User: The target is a bacterial acetyl-CoA carboxylase biotin carboxyl carrier protein subunit: MADTKICSDISGSIWKVLVNIGDKIEAEVPLVILESMKMEIPVVSSDPGVVVEIYVAVGDAVAEGDPILLIRE

The starting binder is a nanobody, numbered sequentially: QVQLQESGGGLVQAGGSLRLSCAASGRTDSIVVMGWFRQAPGKEREFVAAILVKYGTTNYADSVKGRFTISRDNAKNTVYLQMNSLKPEDTAVYYCAALVPGHGFGESDYWGQGTQVTVSS

Folding the sequences together gives this model.
């Protein structure tokens, strides 16, 4: 099983966390909503899997490249 | 540099539909998100919808969910906002926006000049 770290492409703050540890997720569906420059931006996985770890909480600041989730295929 | 040009605004009766377009030009390969905002007179600009350029995944403000659809034509570097079941409270200037990563310096955002949408009863 391979673990994939989902990282932010941009800086911003965490607006919503839409998943829980243990959730099965599909590729390209919203997992977290990031707010940057007032835009509400979905964070997605390129591949399906199971959420193993969530590194962020609502209100957290993130920088470009920061880890958000860990997904296990 | 990214330039954005909106079109498709106008006057429409409540319950009607409009489709807005936003054409992106310039250095469009760095854009990670495109979206729509709106500003009604005397109010702050508010988020309407966003689309991820790479994946096509969308997100909407609660006030427009189920009525508005954002989409993108990759071949034309154009995003659309299909607005159905329009209400007078949707009256606003609509702005297209694009977001480019800042690479540790802060994100760059680009805005169009806006297109007026007026919904009459």
């Amino acid at each position: 099983m391979a673990d994939t770290k989902i990282c932010s492409d941009i800086s911003g703050s965490i607006w919503k966390v839409l998943v829980n540890i243990g959730d099965k997720i599909e590729a390209e569906v919203p997992l977290v909503i990031l707010e940057s420059m007032k835009m509400e931006i979905p964070v997605v996985s390129s591949d399906p899997g199971v959420v193993v770890e969530i590194y962020v909480a609502v209100g957290d600041a993130v920088a470009e490249g920061d880890p958000i989730l860990l997904i296990r295929e | 540099q990214v330039q954005l040009q909106e079109s498709g605004g106008g006057l429409v009766q409540a319950g009607g539909s409009l489709r807005l377009s936003c054409a992106a030009s310039g250095r469009t390969d760095s854009i990670v998100v495109m979206g729509w905002f709106r500003q009604a007179p005397g109010k702050e600009r508010e988020f309407v919808a966003a689309i991820l350029v790479k994946y096509g995944t969308t997100n909407y403000a609660d006030s427009v969910k189920g009525r508005f659809t954002i989409s993108r034509d990759n071949a034309k570097n154009t995003v659309y906002l299909q607005m159905n079941s329009l209400k007078p409270e949707d009256t606003a200037v609509y702005y297209c926006a694009a977001l480019v990563p800042g690479h540790g310096f802060g994100e760059s955002d680009y805005w169009g000049q806006g297109t007026q949408v007026t919904v009459s009863s």

How does it sit?

Advisor: Its CDR2 lies against target P42 and V44, framework F37 and F47 meet target M39, and CDR3 reaches target I10, S11, M37 and E64. All structures and outcomes here are predicted, not measured.

User: The first step is T57V/L99N. Binder T57 hydrogen-bonds to target E28's backbone and touches P30, P42 and V44; L99 touches target I10 and M37. Will the binder engage more strongly?

Advisor: No, far less strongly, by prediction. No reliable pose emerges, so contacts cannot explain it.

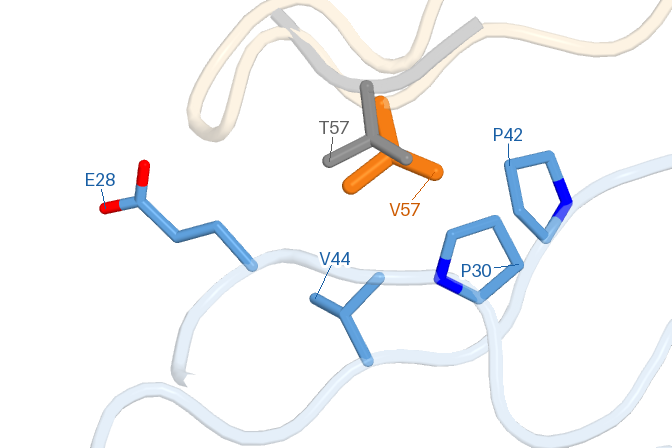
T57V overlaid on the parent's pose, old side chain gray and new orange, with target E28, P30, P42 and V44 blue. The close-ups each come from a single predicted structure, whose polar contacts are dashed; some don't hold up in repeat predictions, and the text doesn't count them.

User: Binder E107 touches target I10, hydrogen-bonds to S11 and lies near E64. Tighter or looser after E107N?

Advisor: Much tighter in the model, and this becomes the parent, the design that further changes build on. N107 keeps the bond to target S11's backbone and adds one to S36, while binder E44 gains a salt bridge to target K38. Removing a negative charge near target E64 probably relieves repulsion.

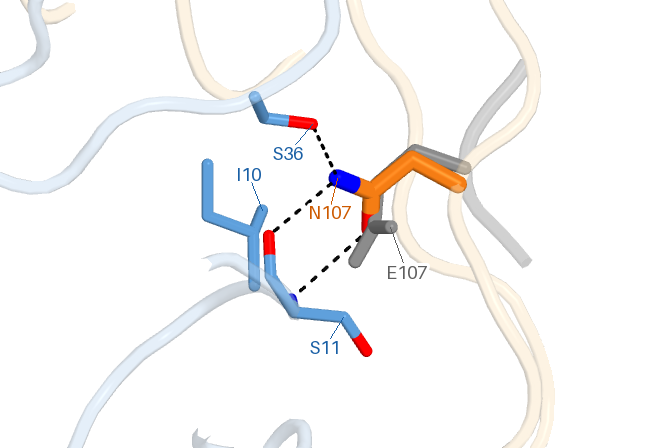
E107N with target I10, S11 and S36.

User: Binder P101 rests on target I10 and E64, and G106 grazes target S11. Is P101Q/G106L a poorer binder than the parent?

Advisor: Yes, it is predicted to be poorer. Q101 hydrogen-bonds to target E64 and D9's backbone but leaves I10; L106 still only grazes target S11. Proline's rigidity or glycine's flexibility may be missed.

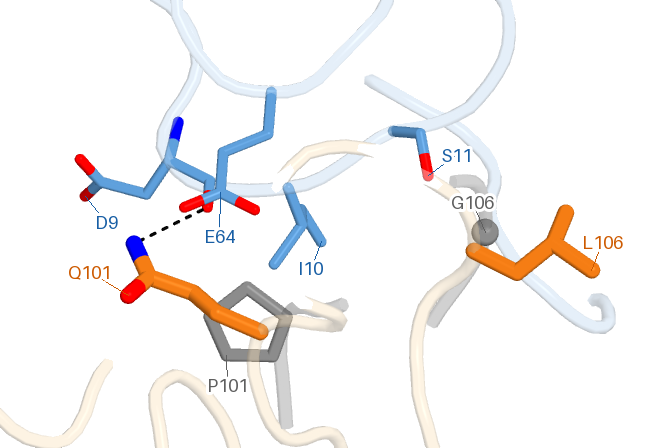
P101Q/G106L with target D9, I10, S11 and E64.

User: Does changing that proline alone, P101K, favor binding or disfavor it?

Advisor: The prediction disfavors it. K101 touches target E64 without a salt bridge and loses I10. Both replacements give up that nonpolar contact, suggesting it matters.

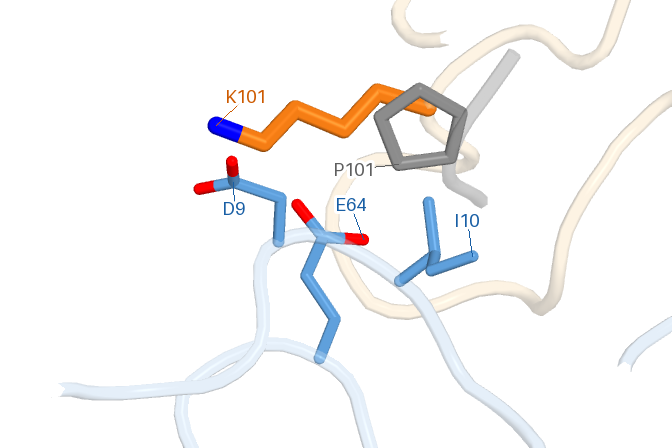
P101K with target D9, I10 and E64.

User: Binder T57 bonds to target E28's backbone, and D109 touches target M37. Is binding better after T57W/D109E, or not?

Advisor: It is modelled as far worse. E109 still meets target M37, but W57 loses the backbone bond, and binder L52 comes off target P42 and V44. Tryptophan may crowd CDR2, though neither change is isolated.

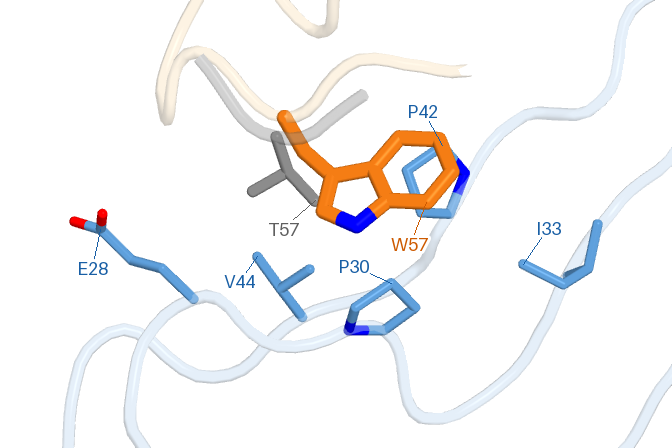
T57W with target E28, P30, I33, P42 and V44.

User: Binder V32, in CDR1, touches target D9 and I10. Should V32N/D109I, which also alters the contact with target M37, be avoided?

Advisor: Yes, predicted binding drops sharply. N32 keeps only target I10, I109 touches target M37 and M39, and CDR2 loses some packing. Asparagine may cover this patch poorly, but either change could be responsible.

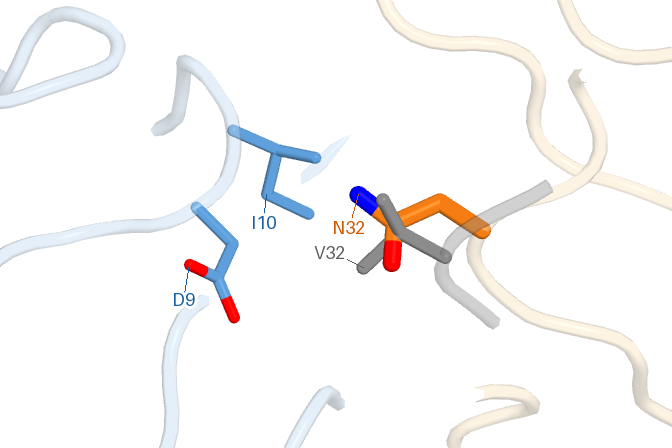
V32N with target D9 and I10.

User: V32Y/F105R changes the same valine plus CDR3's F105, which has no lasting target contact. Will the binder engage more strongly?

Advisor: Yes, more strongly in the model, making this the parent. Y32 lies against target D9 and I10 and hydrogen-bonds to D9, while R105 finds no steady partner. Tyrosine's ring and hydroxyl plausibly suit this mixed surface, though R105 may contribute.

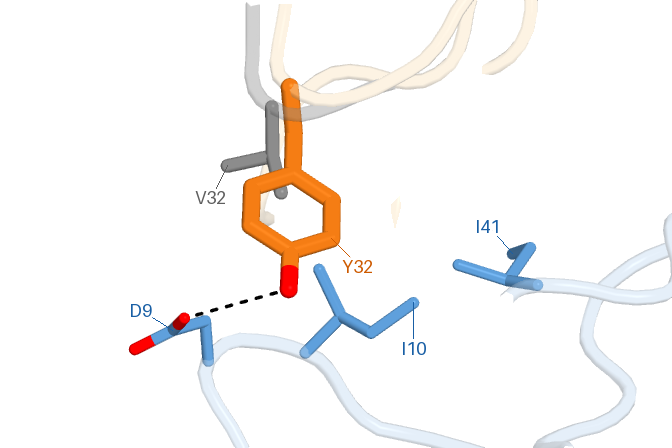
V32Y with target D9, I10 and I41.

User: Binder A50, in CDR2, touches target M39, and D109 touches target M37. Tighter or looser after A50S/D109L?

Advisor: Tighter, as computed, and both changes carry forward. S50 hydrogen-bonds to target E40's backbone, and L109 rests on target M37. A small hydroxyl beside backbone and a nonpolar group beside methionine could each help.

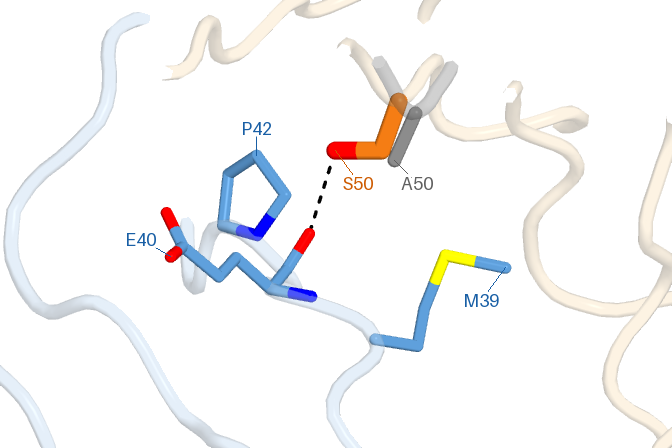
A50S with target M39, E40 and P42.

User: Binder S50 now has that backbone bond, and H103 hydrogen-bonds to target E64. Is S50Y/H103K a poorer binder than the parent?

Advisor: Yes, far poorer by prediction. Y50 keeps the bond and spreads over target M39 through P42, but binder Y32 and V33 lose target I41. K103 scarcely reaches target E64. Crowding, lost hydrogen bonds or both could be at fault.

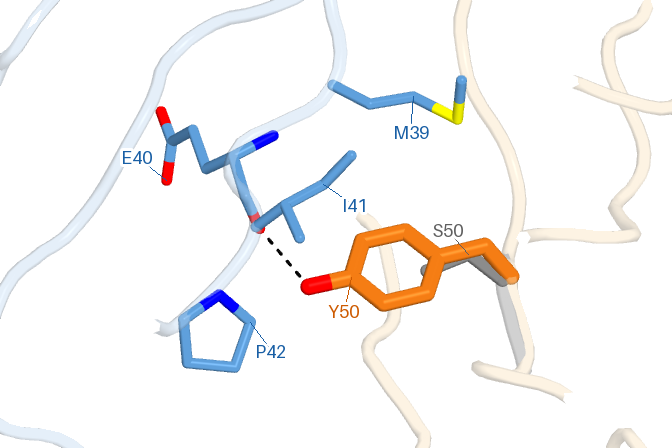
S50Y with target M39, E40, I41 and P42, the parent overlaid on the new pose.

User: Binder L52 touches target P42 and V44; Y55 touches target E28, V44 and S46. Does L52Y/Y55W favor binding or disfavor it?

Advisor: It strongly disfavors predicted binding. Both keep their partners and W55 adds target S45, yet binder N59 loses target P42 and binder L99 loses target M39. Larger rings may nudge the interface out of place.

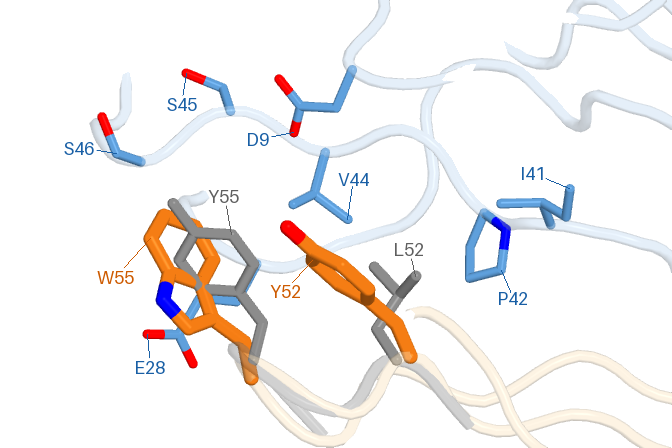
L52Y/Y55W with target E28, P42, V44, S45 and S46.

User: L52Y/L109I repeats one change and swaps the leucine on target M37. Is binding better, or not?

Advisor: It is expected to be worse. Both residues keep their partners, but binder N59 and L99 lose the same contacts again. That points toward the shared tyrosine without proving it.

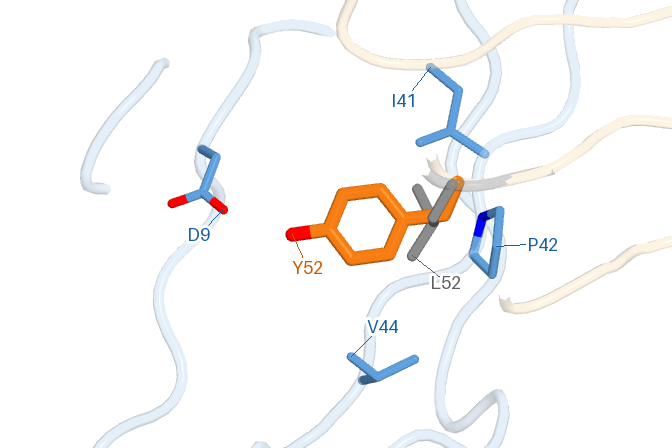
L52Y with target D9, I41, P42 and V44.

User: Binder T57 still bonds to target E28, and L99 now sits against target I10, S36 and M39. Should T57R/L99F be avoided?

Advisor: Yes, modelled binding falls steeply. The nanobody docks differently, with R57 salt-bridged to target E40 and F99 on target D9, I41 and P42. The parent's arrangement probably lacks room for one or both.

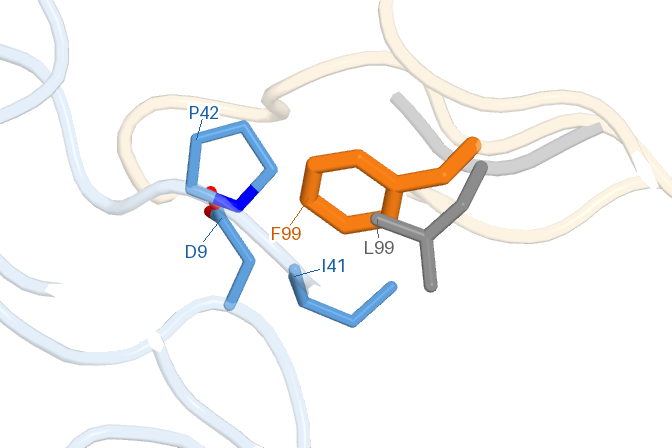
L99F with target D9, I41 and P42, the parent overlaid on the new pose.

User: Will changing that leucine alone, L99Y, let the binder engage more strongly?

Advisor: No, far less strongly, the model says. Y99 hydrogen-bonds to target D9 and touches I41, while the pose moves and binder Y32 leaves target D9 and I10. An aromatic ring seems too bulky for leucine's niche.

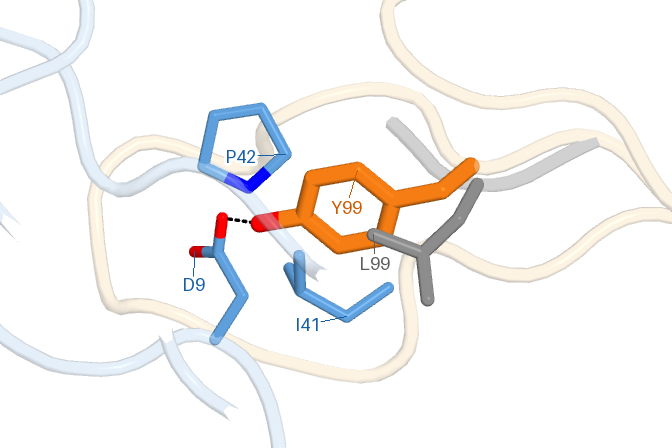
L99Y with target D9, I41 and P42, the parent overlaid on the new pose.

User: Binder Y32 covers target D9, I10 and I41, and S50 bonds to target E40. Tighter or looser after Y32H/S50Y?

Advisor: Much looser by prediction, with no dependable pose to interpret. Both steps containing Y50 fare badly, hinting at limited room, but neither isolates it.

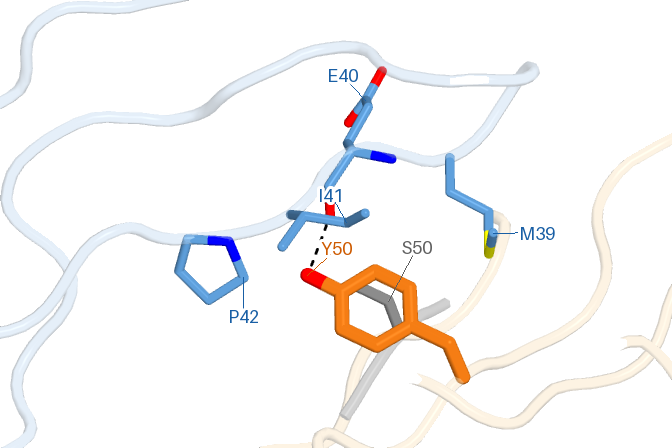
S50Y with target M39, E40, I41 and P42.

User: Binder M34, in CDR1, brushes target M39; N107 touches target I10 and hydrogen-bonds to S11 and S36. Is M34L/N107G a poorer binder than the parent?

Advisor: Yes, it is computed to be much poorer. L34 remains marginal, while G107 loses those bonds and binder H103 loses its side-chain bond to target E64. Removing the amide is the likelier cause.

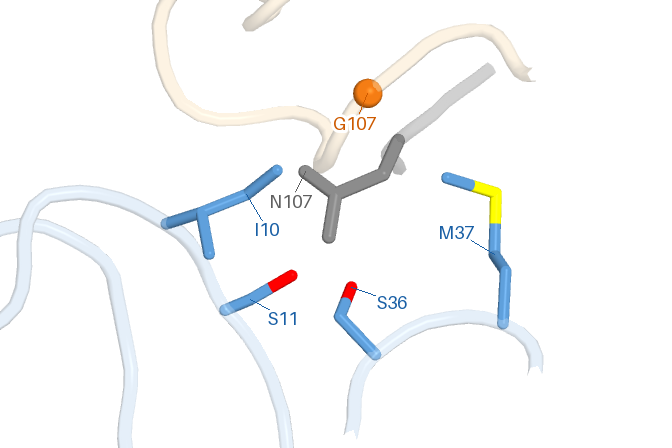
N107G with target I10, S11, S36 and M37.

User: Binder G35, in CDR1, just reaches target M39, which binder L99 contacts along with target I10 and S36. Does G35D/L99D favor binding or disfavor it?

Advisor: The prediction heavily disfavors it and gives no trustworthy pose. Burying carboxylates against methionine and isoleucine would probably be costly.

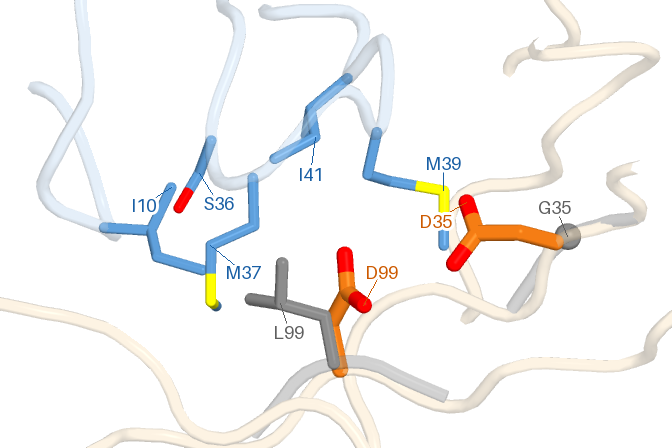
G35D/L99D overlaid on the parent's pose, with target I10, S36, M37, M39 and I41.

User: Which design is best overall?

Advisor: V32Y/A50S/F105R/E107N/D109L, predicted to bind far better than the start: QVQLQESGGGLVQAGGSLRLSCAASGRTDSIYVMGWFRQAPGKEREFVASILVKYGTTNYADSVKGRFTISRDNAKNTVYLQMNSLKPEDTAVYYCAALVPGHGRGNSLYWGQGTQVTVSS

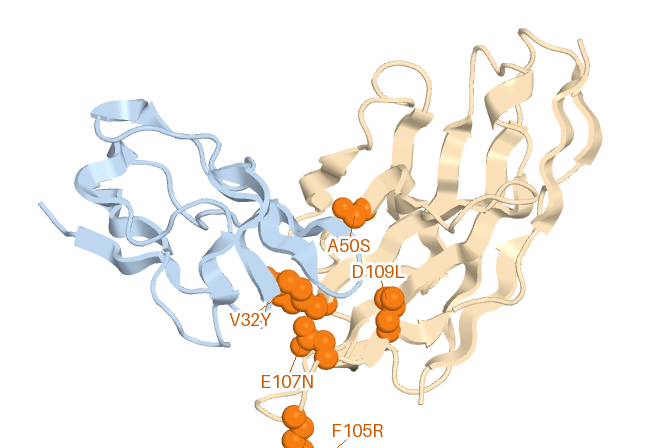
The final complex, target pale blue and binder pale orange, with changed side chains as orange spheres.

User: What does this target want from a binder?

Advisor: The predictions favor nonpolar cover for target I10, M37, M39 and I41, supplied by binder V33, F37, F47, L99, P101 and L109, with binder L52, Y55 and T57 around target V44. They also favor uncharged hydrogen-bonding side chains: binder Y32 for target D9, S50 for E40's backbone, T57 for E28's backbone, and N107 for S11 and S36. Binder H103 holds target E64.

Single changes argue against glutamate at binder position 107, lysine at 101 and tyrosine at 99. Paired changes suggest, less certainly, avoiding extra bulk at 50, 52 and 57, and polar residues at 99.